# Minibinder mutants against small ubiquitin-related modifier

Target, small ubiquitin-related modifier from Viridiplantae: MSSGAAAPNTEEDKKPEAGGAHINLKVKGQDGNEVFFRIKRNTQLKKLMNAYCDRQSVDFNAIAFLFDGRRLRAEQTPDELEMEDGDEIDAMLHQTGGSVV

Starting minibinder: SNMTPKELEERKKEVLKLENELYGRVEPDIALSRDVKTGKAALLLLYDADDTREEVEEMLDEIERVVKEIGSPELERMFREMKREVLEELDQ

Here is the predicted structure of the unmutated complex.
């Protein structure tokens, strides 16, 4: 460690490590609510689904999440589905008791 | 009449700008939501049941540093509310 001045400029301009590991996904509910997620491409979508359901105060099984009309499963990842930055997911409530009383 | 559709759309754009500024600078998985009824925005931390308290606290610390660098009072308030909720959940 005696020659610390040998190569001071080897780092690339200090960008975040692993750049591009996250993507931005929008979940759009039927009520017009939107939640903007930024998650890693290898994150299982259950983390997104759980967070959305918790925010909306609904049971996890009460919502179907659709991407390009296909139903998503909790174990899938953005990488597996080849999702791209800015993609949209539709959150569709199953009919869970819209009582008119 | 209170808020027009155009005014609502302008508020959505403002929130998106804050999200873009934060999202590009933190490593943890996060989300921002906006309640269409109240207009209230919330910051969310996405973590697994497997994450230890120490790991979650490290995520919170990283987000806090970036929020303070941005300097938005609204983001700082949202972060404090989120941190409180996360820690309460971990204590249960």
């Amino acid at each position: 460690m005696s020659s610390g001045a040998a190569a001071p400029n080897t780092e690339e301009d200090k960008k975040p490590e692993a750049g591009g590991a996250h993507i931005n996904l929008k979940v759009k509910g039927q009520d017009g609510n939107e939640v903007f997620f930024r998650i890693k491409r290898n994150t299982q979508l259950k983390k997104l689904m759980n967070a959305y359901c918790d925010r909306q105060s609904v049971d996890f099984n009460a919502i179907a999440f659709l991407f390009d009309g296909r139903r998503l499963r909790a174990e899938q990842t953005p990488d597996e589905l080849e999702m791209e930055d800015g993609d949209e997911i539709d959150a569709m409530l199953h009919q869970t008791g819209g009582s008119v009383v | 009449s209170n808020m027009t559709p155009k005014e609502l759309e302008e508020r959505k754009k403002e929130v998106l700008k804050l999200e873009n500024e934060l999202y590009g600078r933190v490593e943890p998985d996060i989300a921002l939501s906006r309640d269409v009824k109240t207009g209230k925005a919330a910051l969310l931390l996405l973590y697994d049941a497997d994450d230890t308290r120490e790991e979650v606290e490290e995520m919170l610390d990283e987000i806090e540093r970036v929020v303070k660098e941005i300097g938005s009072p609204e983001l700082e308030r949202m972060f404090r509310e989120m941190k409180r909720e996360v820690l309460e959940e971990l204590d249960q």

All structures and changes in binding described here were computed, and none was measured.

## E27D+A31L

E27D+A31L sharply decreased predicted affinity relative to the starting design, the initial reference. The backbone of binder loop residue E27 had hydrogen-bonded to target H22, while A31, on the first strand, had rested against target F37. The mutant could not be placed reliably on the target. Leucine may have crowded the strand, but the two mutations were not separated.

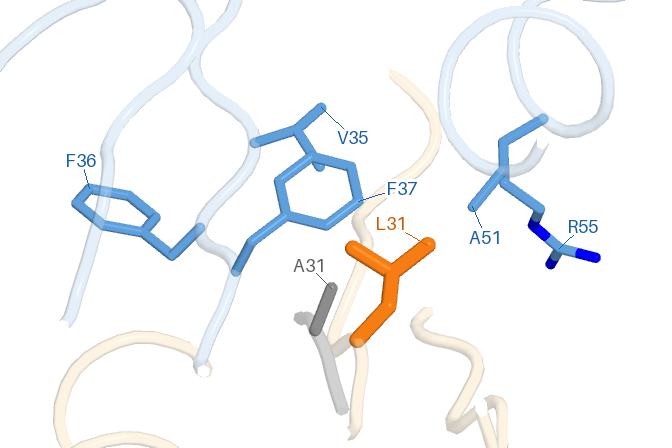
A31L near target V35, F37 and A51, with the old side chain in gray, the new one in orange and target residues in blue. Only one of the repeated predictions is pictured each time, with dashes for its possible hydrogen bonds; the text counts only contacts that most of the models share.

## D48R

D48R was expected to hurt binding badly. Binder loop residue D48 had lain against target K47, and no dependable complex emerged with arginine. Placing a positive charge beside that lysine was a plausible cause.

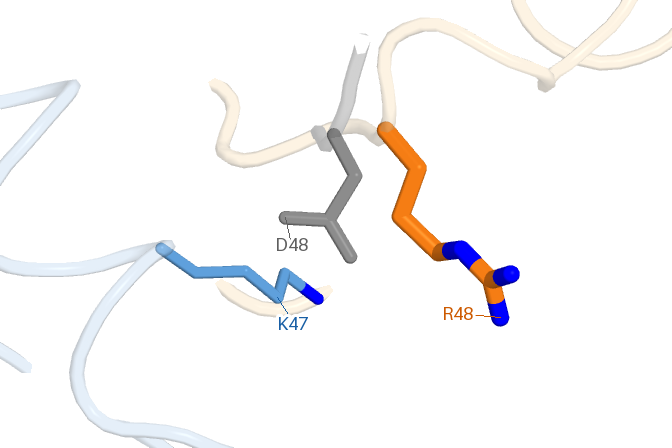
D48R beside target K47.

## L46F

L46F was predicted to be harmful. In the binder loop, L46 had touched target F37, K47 and A51; phenylalanine exchanged F37 for I39. The salt bridge to target K47 shifted from binder D29 to D48, and binder L44 lost target R55. The rigid ring seemed to fit only by disturbing its neighbors.

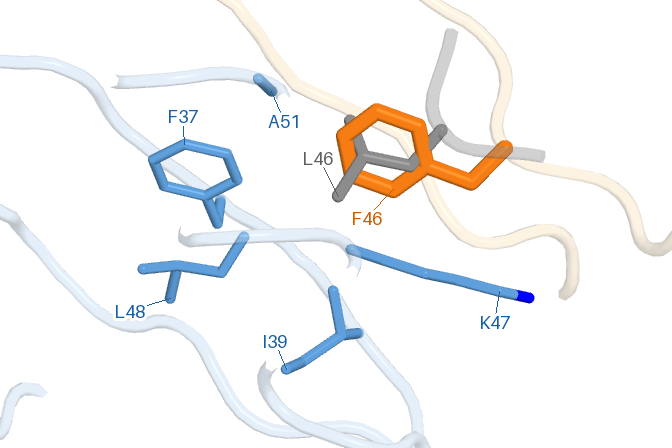
L46F among target F37, I39, K47 and A51.

## Y23P+A31I

Predicted affinity fell steeply with Y23P+A31I. Y23, in the binder's first helix, had made packing contacts and hydrogen bonds with target F36 and R38, and A31 had met target F37. The mutant's binding mode was uncertain. Proline could have distorted the helix, or branched isoleucine could have pushed the strand away.

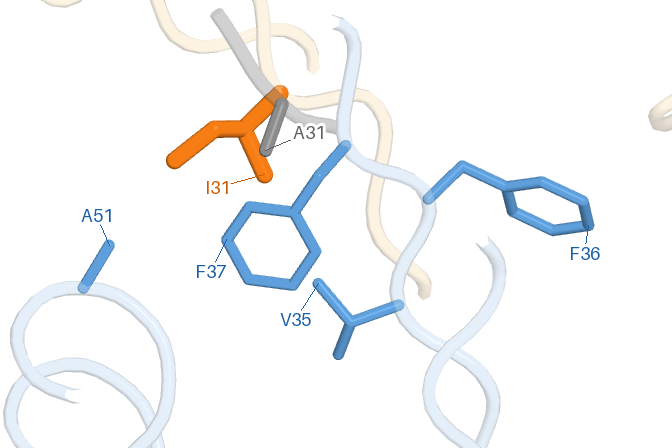
A31I near target V35, F36, F37 and A51.

## E27L

E27L was predicted to be very harmful. Binder E27 had bonded to target H22 through its backbone, which leucine could in principle also do, yet the mutant had no credible placement. That contact did not explain the loss, though a hydrophobic side chain may have been ill suited to the polar surroundings.

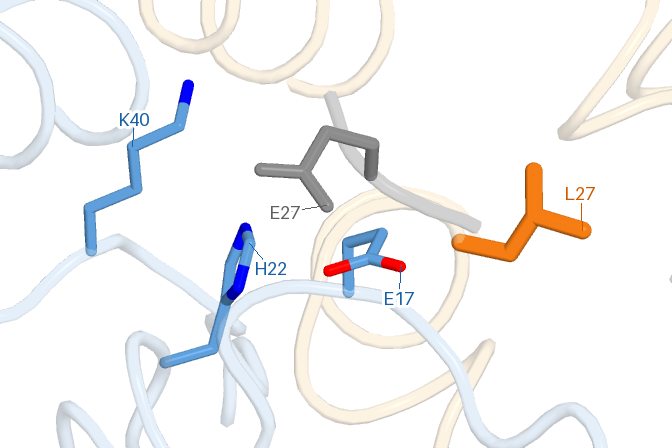
E27L laid onto the reference pose, near target E17, H22 and K40.

## V36Y+Y47D

With V36Y+Y47D, predicted affinity dropped far below the reference. Both positions lay in binder loops: V36 had touched target N33 and bonded to it through the backbone, whereas Y47 had only grazed target K47. Without a trustworthy complex, added bulk at 36 could not be distinguished from the lost ring at 47 as the cause.

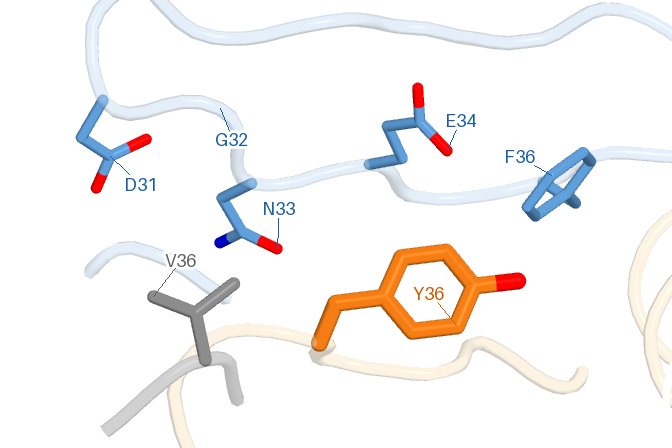
V36Y near target D31, G32, N33 and E34.

## L16Y

L16Y was predicted to be harmless, though it offered no gain and was not kept. Leucine and tyrosine both leaned on target F36 from the binder's first helix, suggesting that either an aliphatic or an aromatic surface could cover this side of the ring.

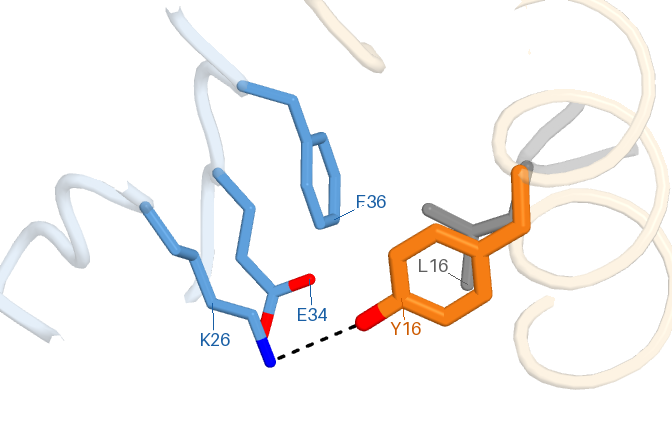
L16Y beside target K26, E34 and F36.

## K12R+L46M

K12R+L46M decreased predicted affinity. Binder helix residue K12 had brushed target E34; arginine reached target F36 but also approached the like charge of K26. Binder M46 retained leucine's partners and added target I39. Charge repulsion or the cost of ordering flexible methionine may have outweighed the extra packing.

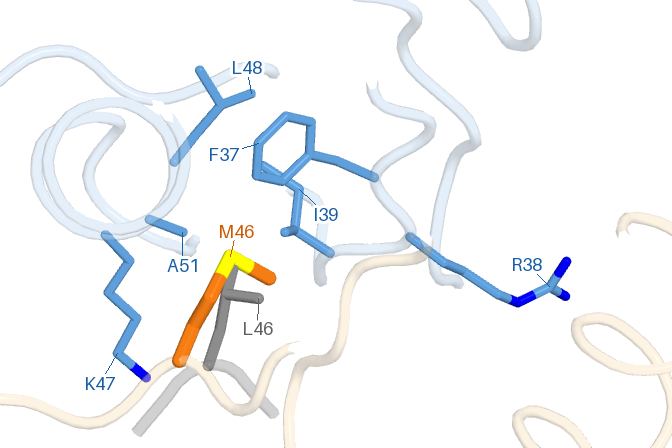
L46M among target F37, I39, K47 and A51.

## L46Y

A large decrease in predicted affinity followed L46Y. Binder L46 had fitted against target F37, K47 and A51, but tyrosine yielded no convincing bound structure. It fared worse than phenylalanine, perhaps because it brought a hydroxyl as well as a ring into a confined, largely nonpolar site.

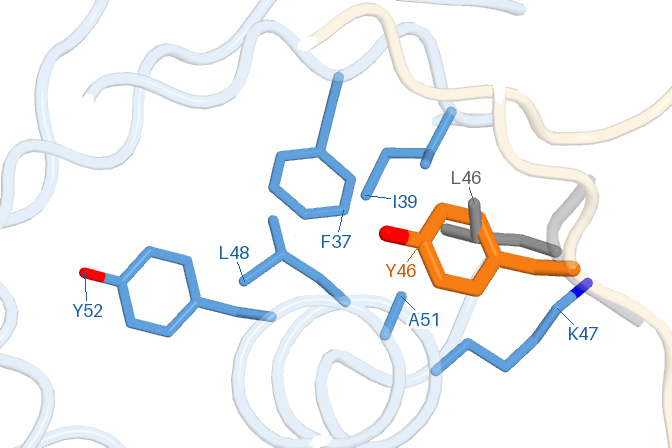
L46Y laid onto the reference pose, near target F37, I39, K47 and A51.

## D35P

D35P was expected to hurt greatly. D35, at the end of the binder's first strand, had made only glancing contact with target N33, and the mutant's position was unresolved. Proline restricts the backbone and lacks an amide hydrogen, so it may have deformed the strand's end.

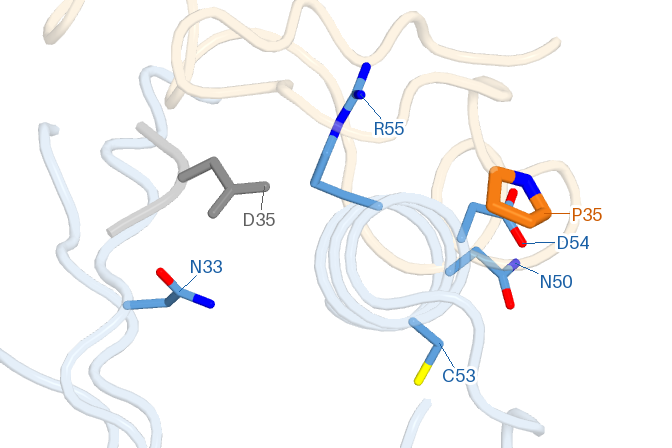
D35P laid onto the reference pose, with target N33, D54 and R55.

## R34W

R34W greatly increased predicted affinity and became the reference. On the binder's first strand, R34 had scarcely reached target N33 and E34, whereas W34 formed a main-chain hydrogen bond with the backbone of E34. Binder K12 also gained packing against target F36, and binder D48 a salt bridge to target K47. Tryptophan suits β-strands and may have helped extend the pairing that binder I30 and L32 already made with target R38 and F36.

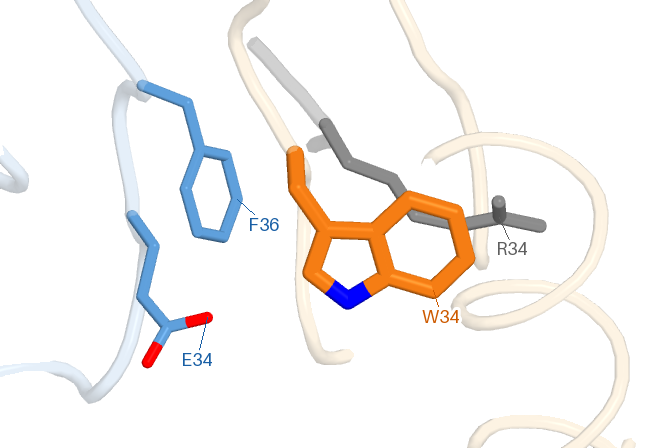
R34W beside target E34 and F36.

## D35Y

On the new reference, D35Y was predicted to be strongly harmful. Binder D35 had been only marginally in touch with target N33, and the tyrosine mutant could not be positioned with confidence. The contacts left this unexplained. Since proline had also fared badly, aspartate itself may have mattered, perhaps by supporting the adjoining loop.

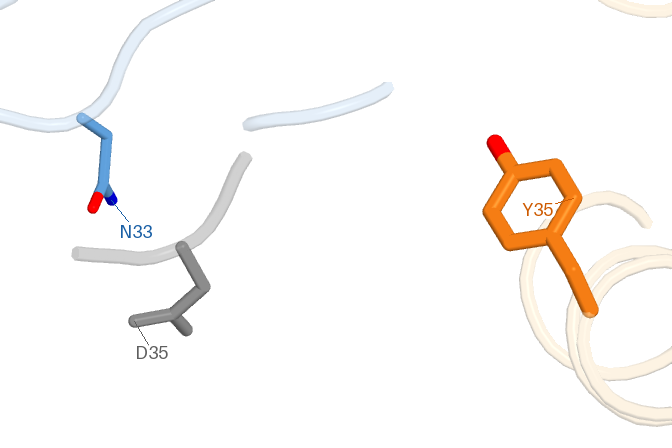
D35Y laid onto the reference pose, beside target N33.

## Y23E+E27S

Predicted affinity decreased with Y23E+E27S. Binder E23 still touched target R38 but lacked Y23's hydrogen bonds to F36 and R38. Binder S27 made a backbone bond to target K40, replacing E27's bond to H22 and salt bridge to K40. Binder D48 and D50 gained salt bridges to target K46, while those from D29 and D48 to target K47 disappeared. The new pairings apparently did not repay the losses.

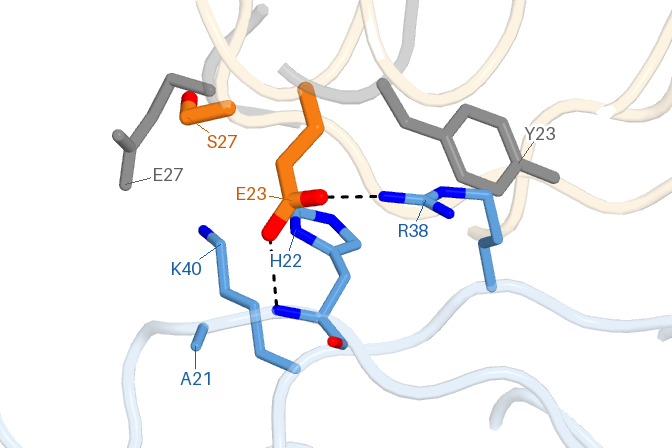
Y23E+E27S with the old binder laid onto the new pose, near target H22, R38 and K40.

## W34Y

W34Y was expected to hurt. Binder Y34 preserved the backbone bond to target E34 and added packing against F36. However, binder K12 came close to the positive target K26, and binder D48 lost its salt bridge to target K47. The backbone bond alone therefore seemed insufficient to account for tryptophan's advantage.

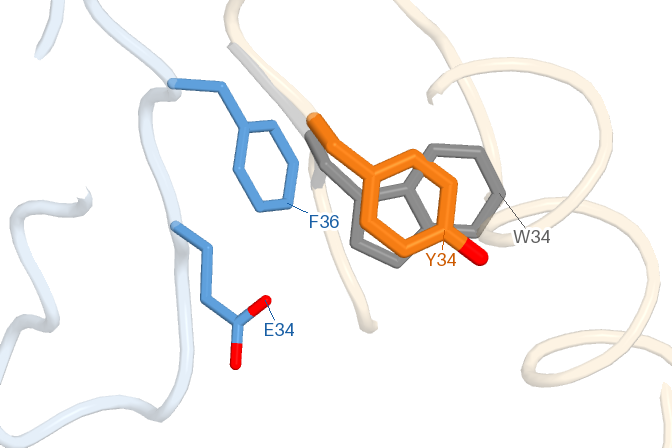
W34Y beside target E34 and F36.

## Y23A+A31S

Y23A+A31S lowered predicted affinity substantially. Binder A23 held on to target R38 but lost tyrosine's hydrogen bond to the F36 backbone. Binder S31 lay against target F37, as alanine had. The missing bond or the burial of a serine hydroxyl against a nonpolar ring could each have been costly.

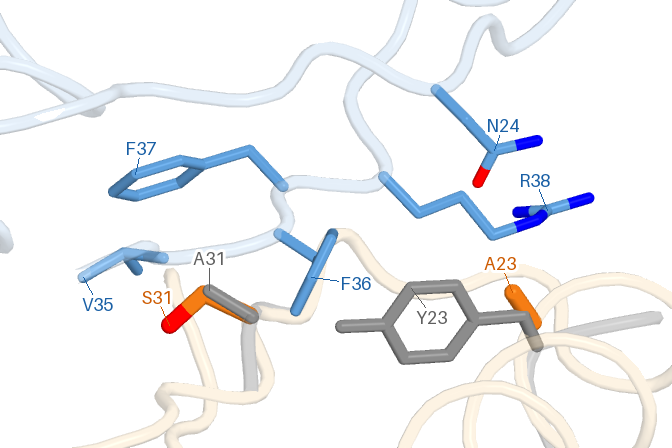
Y23A+A31S near target F36, F37 and R38.

## S33W

S33W was predicted to do considerable harm. Binder strand residue S33 had sat against target V35 and R55, and tryptophan additionally reached N33, Y52 and Q56. Meanwhile, binder Y23 lost its hydrogen bonds to target F36 and R38. The large ring may have levered the binder out of position, gaining local contact at the expense of the wider fit.

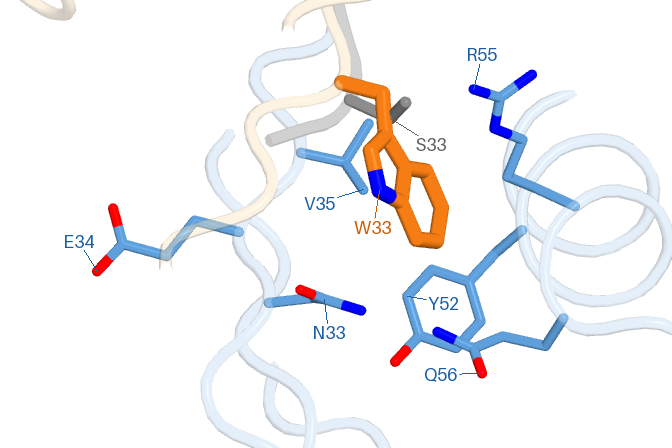
S33W among target N33, V35, Y52, R55 and Q56.

## Y23A+A49E

Y23A+A49E was predicted to be helpful, and both mutations joined R34W in the reference. Binder A23 still rested on target R38, but Y23's hydrogen bonds were gone, as was the backbone bond from binder V26 to R38. Binder loop position 49 had no lasting target contact before or after, so the contacts did not explain the gain.

Glutamate might have offered longer-range attraction to the target's lysines, but neither mutation was tested alone. The contrast with Y23A+A31S suggested that serine had been the liability there, although compensation by A49E here remained possible.

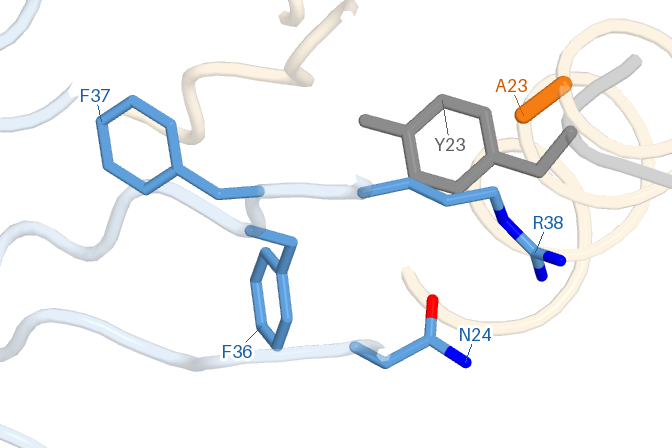
Y23A near target N24, F36, F37 and R38.

## E19F

Predicted affinity increased with E19F, which was carried forward. In the binder's first helix, E19 had only skimmed target F36 and R38, whereas phenylalanine settled against F36. Replacing a carboxylate with an aromatic ring probably gave that target residue better nonpolar cover, alongside binder L16.

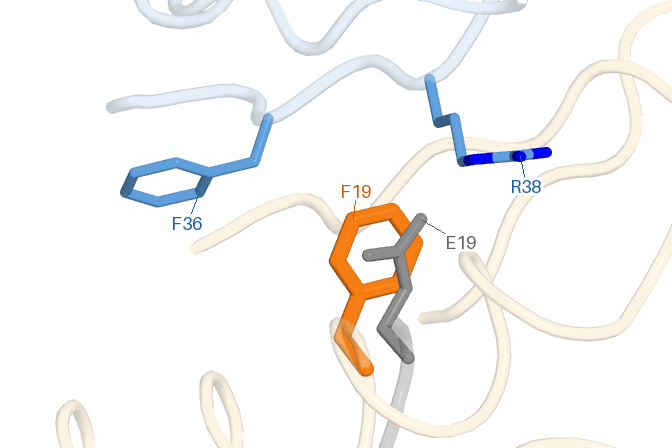
E19F beside target F36 and R38.

## E19F+Y23A+R34W+A49E

The best design overall combined these mutations. Its modelled interface was confident, and its predicted affinity was far above that of the start.

Final minibinder: SNMTPKELEERKKEVLKLFNELAGRVEPDIALSWDVKTGKAALLLLYDEDDTREEVEEMLDEIERVVKEIGSPELERMFREMKREVLEELDQ

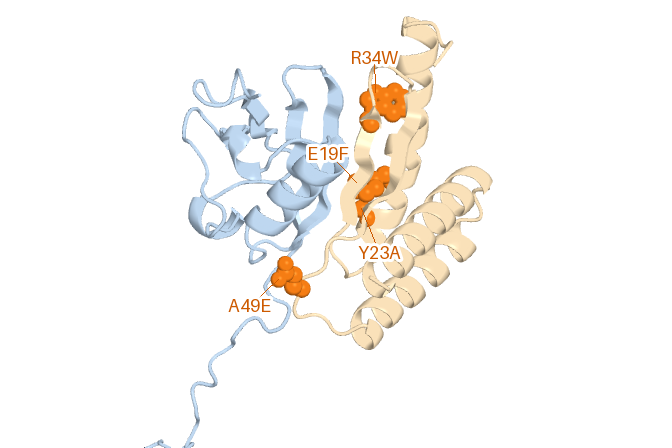
The whole final complex, with the target in pale blue, the binder in pale orange and side chains that differ from the start as orange spheres.

## What the target wanted from a binder

The predictions favored a binder strand paired with the target's strand, with backbone bonds from binder I30, L32 and W34 to target R38, F36 and E34, respectively. Tryptophan was preferred at 34 over arginine or tyrosine. Target F36 welcomed nonpolar cover, supplied by binder L16, F19, L32 and the side chain of K12, with tyrosine also tolerated at 16.

On the strand's other face, the models favored small residues: binder A31 against target F37, and binder S33 against target V35 and R55. The evidence for alanine came only from paired mutations. Nearby, binder L44 met target R55, and leucine suited position 46 better than either aromatic residue tried.

Acidic binder residues complemented the target's basic patch, with E27 pairing with target K40, D29 with K40 and K47, and D48 lying against K47. Binder A23 and E49 were favored as a pair, with their separate contributions unknown.

The predictions argued against a bulky ring at binder position 33 or 46, arginine at 48, leucine at 27, and proline or tyrosine in place of D35. Added contact appeared worthwhile only where it left the strand pairing and the surrounding polar interactions undisturbed.